Designing an antibody Fv against a DRBM domain-containing protein

The target is a DRBM domain-containing protein from Omphalotaceae: MNPILPSPLISTISLSMDEFVHALNNLAQSRHLTVYYSDTHTGTQHAGVWLSIVYINGVEHGRGTGTSRKDAHAAAAKEALRVLELV

The starting Fv, numbered sequentially along its heavy (H:) and light (L:) chains: VH: EVKLVESGGGLVQPGGSLKLSCATSGFTFSDYNMYWVRQNSEKRLEWVAFISADGSEKFYADIVKGRFTISRDNAKNTLYLQMSRLKSEDTAMYYCTRGQYKPGQISLRGGRSDDWGQGTLVTVSA VL: DIQMTQTTSSLSASLGDRVTISCRASQDVIQLLNWYQQKPDGTVKLLIFYADELNSGVPSRFSGSGSGTDYSLTISNLEQEDIATYFCQQIRSRPKTFGGGTKLEIL

Backbone model:
């Protein structure tokens, strides 16, 4: 078994936020798709919210929010993967 | 051998209710996302509802939202569709389908209906 | 919602022929598109997923192609068992809508 493939032992319940972005990137690479995030911040720096929208080949596939850009990216990627039923 | 067997269809008046069942065997039911899909008299397939393997996520087509409830009993290997306030446009053959779910891994097999039941007919007629 | 259009509602062909069934999406579906076969008795099988991936147990005379909004199912060397209605489905976004179907008859 190739140890670098997504492991069948990774539970969909316990996937980390970093793993969602990685998984979407792997899908895009395997199908030769372009992934792009549009990030917007609103509010004050202490109480602000990041909104990220993920596009695949220019088409929106998910959006998410977070207190950091990284967390918003992960939330957007998670939504895309859930809609595609990959997680 | 994967088996999906729908039941509970029948003739009902507008405004009535029915509960459909889909008995499953031949696979670990709790590992799979499940769908209801219907085929109307014009032979068009319509995606009706989705439920995740553990039942934590549900999604409905707009035309049935608020009237239909998808549910599952993983201990009984059974999928359900509770239909209320039925309308004539709900007349269709209702299929349960097994999605491709992959617990613990990311797979390029998601989002499809690999196995379909034979269907159960719902007729809504005045 | 993404609209899926199969403009040919029925077609006839002879045994051994090659036919192509078309499907168009109202938006780019990035090859997240399935093809299903419904036999006259109502049974439905998945043929192709992700536009061009052949499902296990499906004869190699079936193939899929396309990108963007335009997709095709090709059946080569038609056999009697290929009498069916063929549906495309987009799986890019919910609801995961179907095309109207193309009924194939063999002369």
């Amino acid at each position: 078994m190739n140890p670098i493939l997504p492991s069948p032992l990774i539970s969909t319940i316990s996937l980390s936020m970093d793993e969602f972005v990685h998984a979407l990137n792997n899908l895009a690479q395997s199908r030769h798709l372009t992934v792009y995030y549009s990030d917007t911040h609103t509010g004050t720096q202490h109480a602000g919210v990041w909104l990220s929208i993920v596009y695949i080949n220019g088409v929106e596939h998910g959006r998410g929010t977070g207190t950091s850009r990284k967390d918003a990216h992960a939330a957007a990627a998670k939504e895309a993967l859930r809609v595609l039923e990959l997680v | 051998e994967v088996k999906l067997v729908e039941s509970g269809g029948g003739l009902v008046q507008p405004g009535g209710s029915l509960k459909l069942s889909c008995a499953t065997s031949g696979f670990t039911f709790s590992d799979y996302n499940m769908y209801w899909v219907r085929q109307n008299s014009e032979k068009r397939l319509e995606w009706v509802a989705f439920i995740s393997a553990d039942g934590s996520e549900k999604f409905y087509a707009d035309i049935v939202k608020g009237r239909f409830t998808i549910s599952r009993d993983n201990a009984k290997n059974t999928l359900y569709l509770q239909m209320s306030r039925l309308k004539s446009e709900d007349t269709a053959m209702y299929y349960c389908t097994r999605g491709q779910y992959k617990p613990g891994q990311i797979s390029l097999r998601g989002g499809r209906s690999d196995d379909w039941g034979q269907g159960t007919l719902v007729t809504v007629s005045a | 919602d993404i609209q899926m259009t199969q403009t040919t509602s029925s077609l006839s062909a002879s045994l051994g022929d090659r036919v192509t069934i078309s499907c168009r999406a109202s938006q780019d579906v990035i090859q997240l598109l399935n093809w299903y076969q419904q036999k006259p008795d109502g049974t439905v099988k998945l043929l192709i997923f992700y536009a061009d991936e052949l499902n296990s147990g499906v004869p190699s005379r079936f193939s899929g192609s396309g990108s963007g909004t335009d997709y095709s199912l090709t059946i080569s060397n038609l056999e009697q068992e290929d009498i069916a209605t063929y549906f495309c489905q987009q799986i890019r976004s919910r609801p995961k809508t179907f095309g109207g179907g193309t009924k194939l008859e063999i002369l």

All structures and binding effects here are predicted by computer, and none has been measured.

1. Problem: Does H:Gly104Leu deserve priority when choosing binders to make? Solution: No, predicted binding falls, so the start remains the incumbent. This CDR-H3 glycine grazes Leu9 and Ile10 of the target, whose residues carry no prefix. With leucine the complex cannot be modelled reliably, leaving the cause unknown.

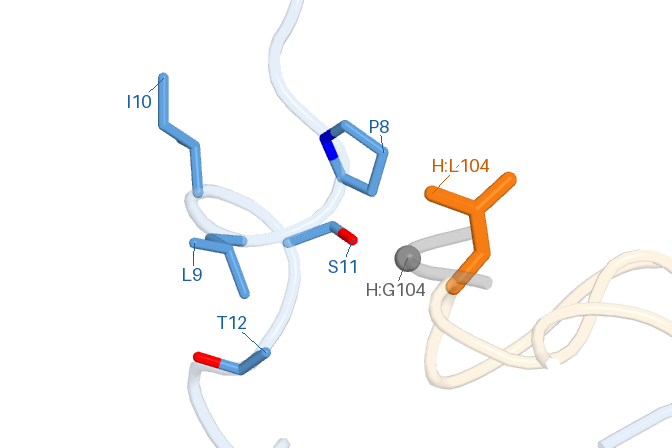
H:Gly104Leu near Leu9 and Ile10, with the old side chain gray, the new one orange and target residues blue. Dashes in these pictures mark polar contacts in a single prediction; the description keeps to bonds found in a majority of the models.

2. Problem: Is the binder improved by H:Leu108Trp? Solution: It appears not; predicted binding hardly changes. The CDR-H3 leucine rests on Leu27 in a target helix. Tryptophan keeps that contact and also reaches Ile4, but the extra hydrophobic surface brings no evident benefit.

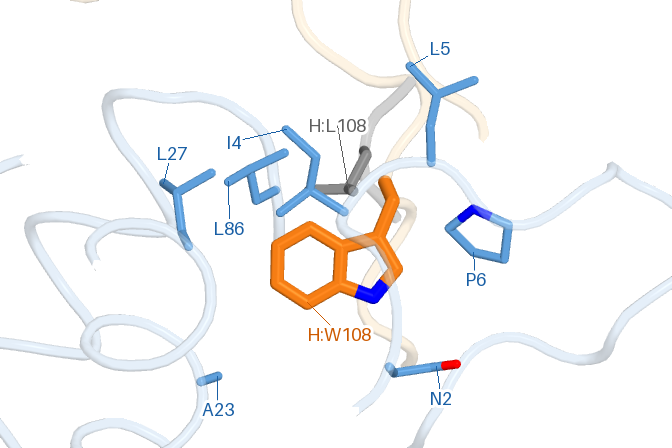
H:Leu108Trp near Ile4 and Leu27, with the old binder overlaid on the new pose.

3. Problem: How does L:Asp28Asn alter the interaction? Solution: The predicted interaction is diminished. The CDR-L1 aspartate only brushes Asn57. Asparagine keeps its shape and removes its charge, but yields no trustworthy pose from which to explain the loss.

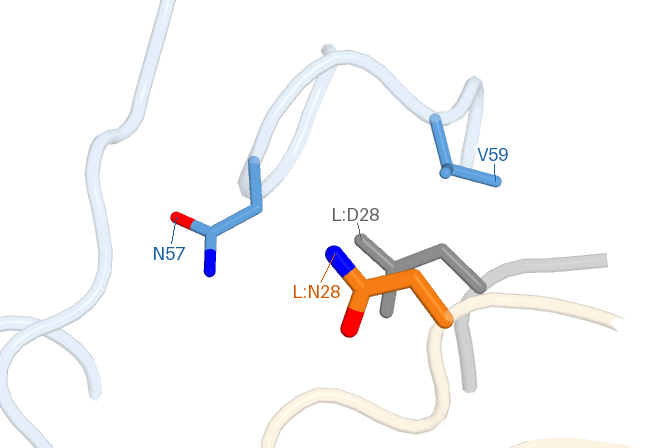
L:Asp28Asn near Asn57 and Val59.

4. Problem: Does H:Ser52Arg make the binder less sticky? Solution: No, it is predicted to be stickier, and this design becomes the incumbent. The CDR-H2 serine has no lasting contact, whereas arginine hydrogen-bonds to the Val87 backbone and lies against Arg82. Elsewhere, H:Asn33 gains a hydrogen bond to Glu85, H:Tyr101 meets Val87 and H:Ile106 meets Leu86, while H:Leu108 leaves Leu27. A better hold on the target's tail seems to outweigh bringing two positive charges together.

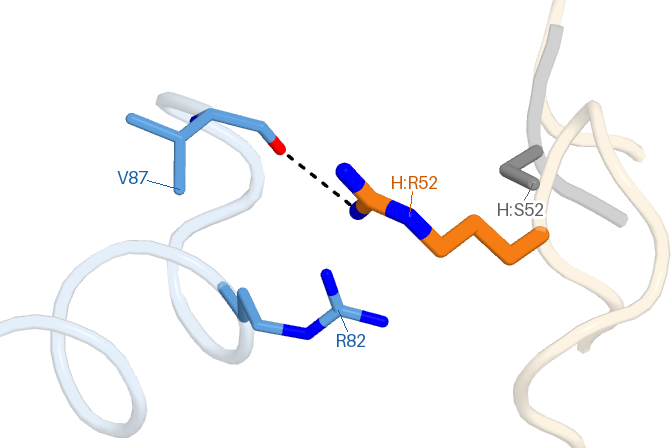
H:Ser52Arg with Arg82 and Val87.

5. Problem: Should H:Tyr101Ile be avoided? Solution: Not necessarily; it is predicted to be about neutral, and the incumbent stays. This CDR-H3 swap gives up tyrosine's contact with Val87, and the H:Asn33 bond to Glu85 goes too. New contacts with Glu85, including a salt bridge from L:Arg94, may compensate.

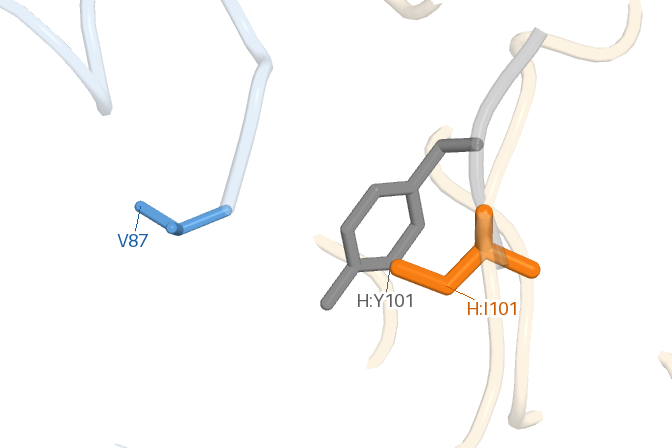
H:Tyr101Ile with Val87.

6. Problem: Should we prioritize H:Asn33Tyr? Solution: No, computed binding falls. In CDR-H1, asparagine's hydrogen bond to Glu85 gives way to one from tyrosine to the Val87 backbone. Glu85 finds other partners, but H:Tyr101, H:Ile106 and H:Ser107 lose packing against Leu86 or Val87. The bulky ring may disturb how the tail sits against CDR-H3.

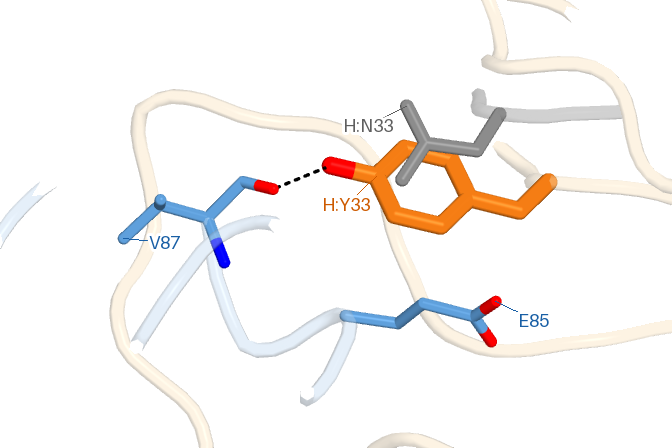
H:Asn33Tyr with Glu85 and Val87.

7. Problem: Does H:Arg52Asn improve the binder? Solution: Apparently not; predicted binding worsens. Asparagine removes the like charge beside Arg82, but also the packing there and the bond to Val87. The neighbouring tail contacts that arrived with arginine disappear, though others form. Like serine, asparagine is probably too short to span the gap.

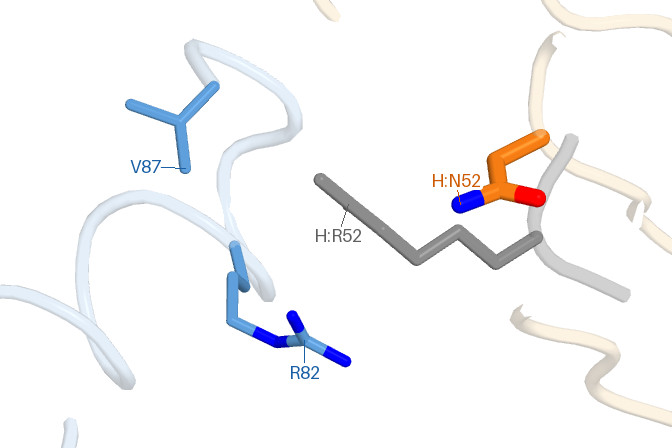
H:Arg52Asn with Arg82 and Val87.

8. Problem: What does H:Tyr101Asn do to the interaction? Solution: It leaves the modelled interaction much the same, so tyrosine stays. Asparagine still touches Val87, adds a hydrogen bond to its backbone and contacts Glu85. Meanwhile, the H:Asn33 bond and packing around Leu86 are lost, so gains and losses plausibly cancel.

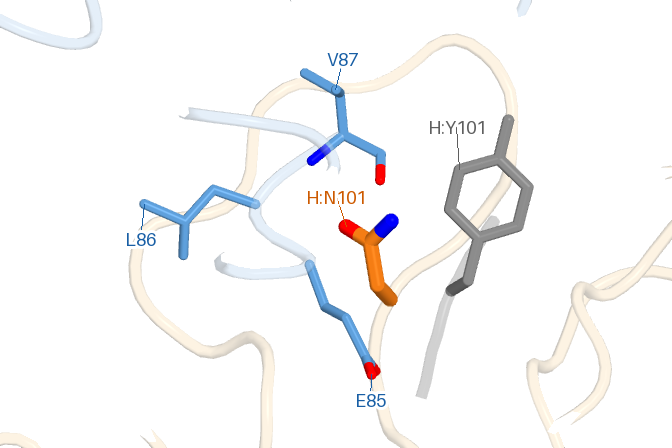
H:Tyr101Asn with Glu85, Leu86 and Val87.

9. Problem: Is the binder less sticky with H:Gly111Lys? Solution: Yes, in the prediction. The CDR-H3 glycine lightly touches Leu84 and Glu85, whereas lysine finds no stable partner. H:Tyr101 moves from Val87 to Leu86, and H:Ser107 loses its backbone hydrogen bond with Leu86. A long side chain here may reshape the loop that holds the tail.

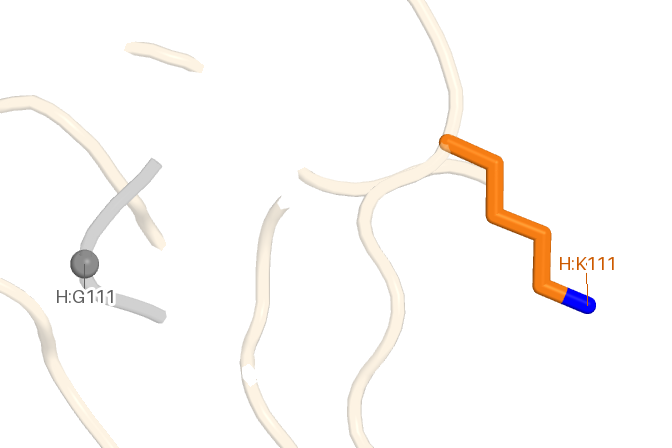
H:Gly111Lys, with the old binder overlaid on the new pose and no target residue near enough to draw.

10. Problem: Should we steer clear of L:Leu32Phe? Solution: No, it boosts predicted binding and gives the new incumbent. The CDR-L1 leucine contacts only Leu84, while phenylalanine reaches Leu27, Leu84 and Leu86. Some heavy-chain packing on Glu85 and Leu86 is lost, but the broad nonpolar ring seems a better match for this leucine cluster.

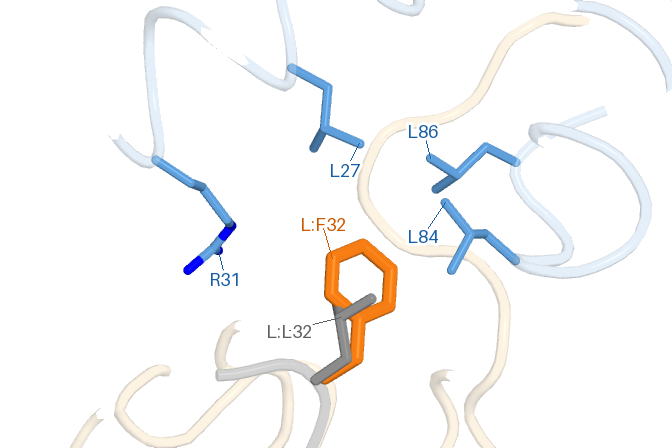
L:Leu32Phe with Leu27, Leu84 and Leu86.

11. Problem: Is H:Leu108Val worth prioritizing? Solution: There is no particular reason to; expected binding is about unchanged. In the incumbent this leucine merely skims Leu86, as does valine, although L:Phe32 loses its Leu86 contact. With both larger and smaller hydrophobic residues tolerated, size seems to matter little here.

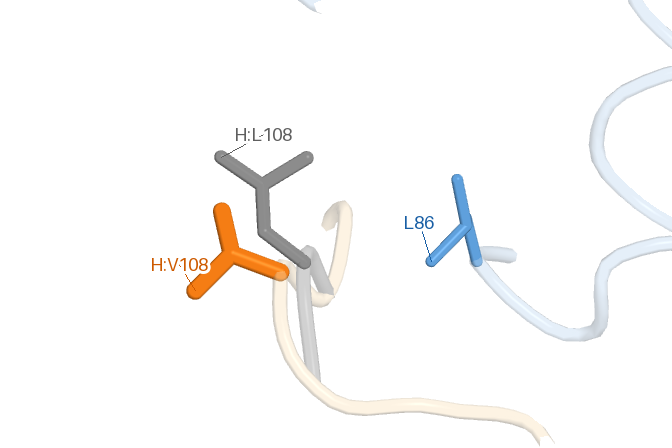
H:Leu108Val with Leu86.

12. Problem: Is the binder any better for H:Asn33Asp? Solution: It appears not; modelled binding worsens. Asparagine now makes only glancing contact with Glu85, and aspartate holds nothing steadily. The pose shifts, with H:Lys102 engaging Val87 and L:Tyr50 no longer resting on Arg31. Repulsion between the new carboxylate and Glu85 is a plausible cause.

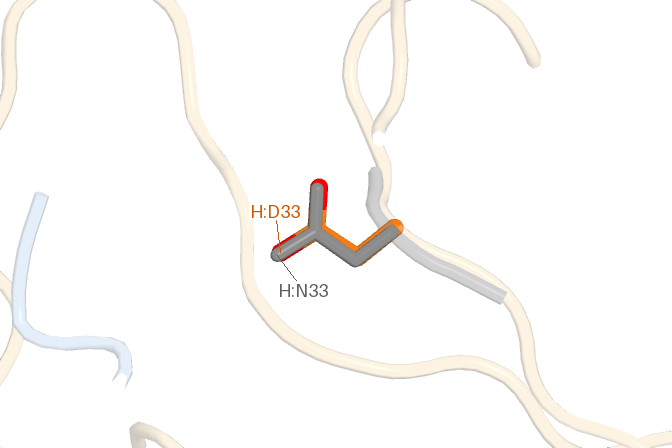
H:Asn33Asp, with the old binder overlaid on the new pose and no target residue within drawing range.

13. Problem: How do L:Gln31Ile and L:Lys96Arg together alter the interaction? Solution: The predicted interaction is greatly enhanced, and both swaps enter the incumbent. In CDR-L1, glutamine scarcely reaches Arg31, whereas isoleucine nestles against Arg31 and Leu33. In CDR-L3, arginine keeps lysine's hydrogen bond to the Val83 backbone and adds packing and a salt bridge with Glu85. Nearby, L:Asp28 and L:Ile30 gain packing on Val59 and Ile56, while a few other contacts lapse. Both better nonpolar contact and arginine's broad, hydrogen-bonding tip could help, but this design cannot divide the credit.

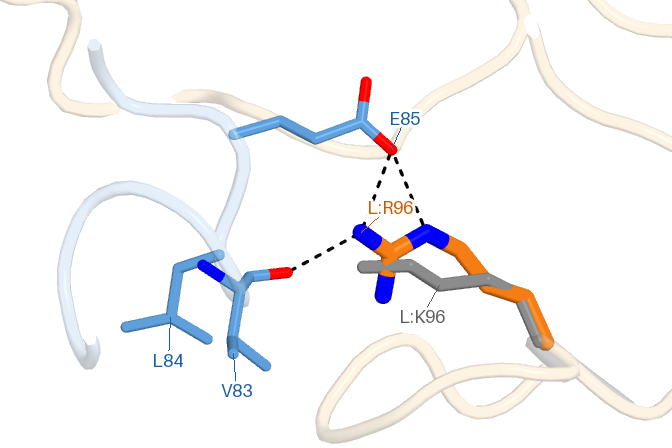
L:Lys96Arg with Val83, Leu84 and Glu85, the old binder overlaid on the new pose.

14. Problem: Should H:Tyr101Ile be avoided in this incumbent? Solution: Yes, predicted binding drops. Isoleucine trades tyrosine's contact with Val87 for contacts with Glu85 and Leu86. The same swap is neutral in design 5, where the light chain gains contacts with Glu85. No such gain appears here, which may explain the difference.

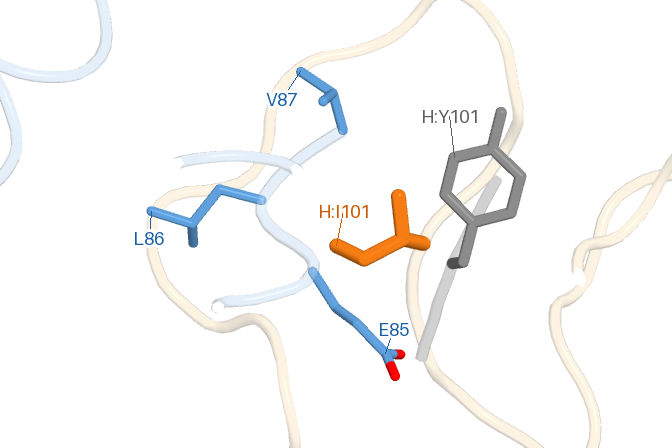
H:Tyr101Ile with Glu85, Leu86 and Val87.

15. Problem: Does the binder lose stickiness with L:Glu53Met? Solution: Yes, it is computed to be less sticky. The CDR-L2 glutamate forms a salt bridge with Arg31. Methionine lies against that arginine but cannot pair with its charge, suggesting that packing alone is a poor substitute.

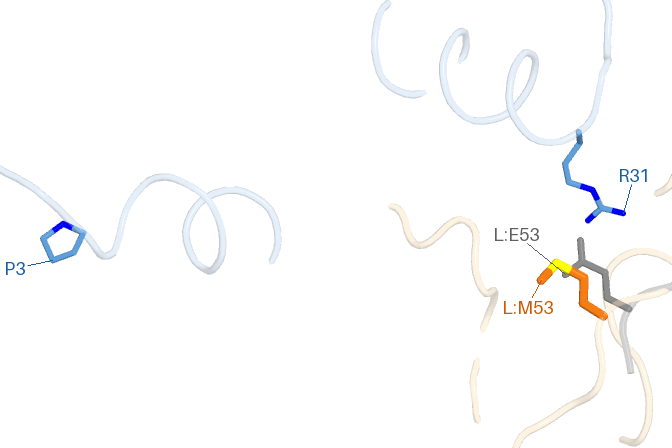
L:Glu53Met with Pro3 and Arg31.

16. Problem: Should L:Ile31Val get priority? Solution: No, predicted binding falls. Valine, one carbon smaller, loses isoleucine's contacts with Arg31 and Leu33, although L:Tyr50 settles back onto Arg31. This position seems to reward a nonpolar side chain with enough reach.

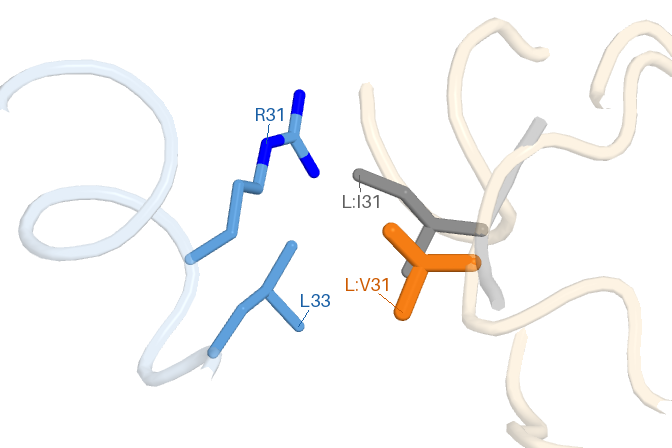
L:Ile31Val with Arg31 and Leu33.

17. Problem: Is the binder improved by H:Gly104Lys? Solution: It appears not; predicted binding stays about level. Glycine now grazes Ile13 and Leu15, and lysine makes no persistent contact. Since a long side chain is tolerated here, leucine's earlier loss does not show that glycine is required.

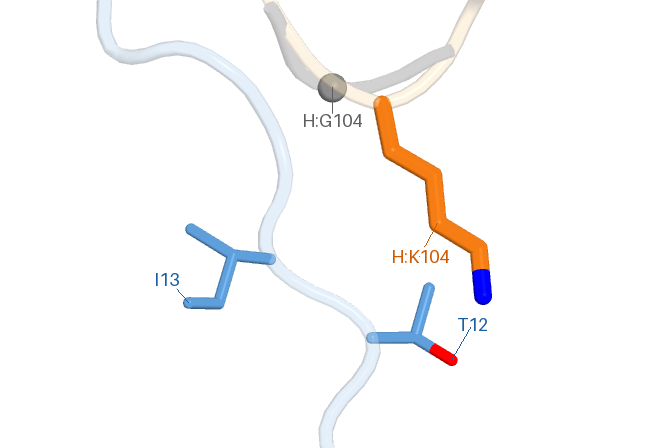
H:Gly104Lys near Thr12 and Ile13.

The best overall is design 13, predicted to bind far better than the start, with a confidently modelled interface. It carries H:Ser52Arg, L:Gln31Ile, L:Leu32Phe and L:Lys96Arg: VH: EVKLVESGGGLVQPGGSLKLSCATSGFTFSDYNMYWVRQNSEKRLEWVAFIRADGSEKFYADIVKGRFTISRDNAKNTLYLQMSRLKSEDTAMYYCTRGQYKPGQISLRGGRSDDWGQGTLVTVSA VL: DIQMTQTTSSLSASLGDRVTISCRASQDVIIFLNWYQQKPDGTVKLLIFYADELNSGVPSRFSGSGSGTDYSLTISNLEQEDIATYFCQQIRSRPRTFGGGTKLEIL

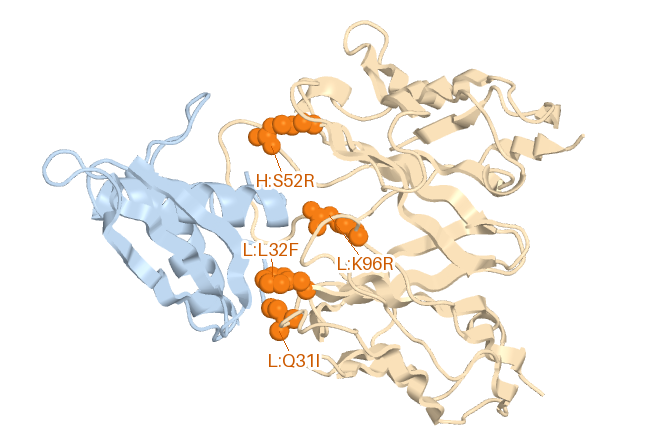
The final complex, with the target pale blue, the binder pale orange and side chains that differ from the start as orange spheres.

What does this target want from a binder? The predictions favor a close hold on its tail. Glu85 takes hydrogen bonds from H:Asn33 and H:Tyr35 and a salt bridge from L:Arg96. The Leu86 backbone pairs with that of H:Ser107, while Val87 meets a long hydrogen-bond donor at H:Arg52 and nonpolar surface from H:Tyr101 and H:Ile106. They also favor an aromatic ring at L:Phe32 against Leu27 and Leu84, hydrophobic side chains at L:Ile30 and L:Ile31 around Leu33, and acids facing the target's arginines: L:Asp52 and L:Glu53 at Arg31, and H:Glu57 at Arg82. Of these acids, only L:Glu53 is tested by a swap.

The predictions argue against shortening H:Arg52 or L:Ile31, putting a large ring or an acid at H:Asn33, placing lysine at H:Gly111, and neutralizing L:Glu53 or, less certainly, L:Asp28. H:Leu108 tolerates hydrophobic residues of different sizes, while the effect of a swap at H:Tyr101 depends on the rest of the interface.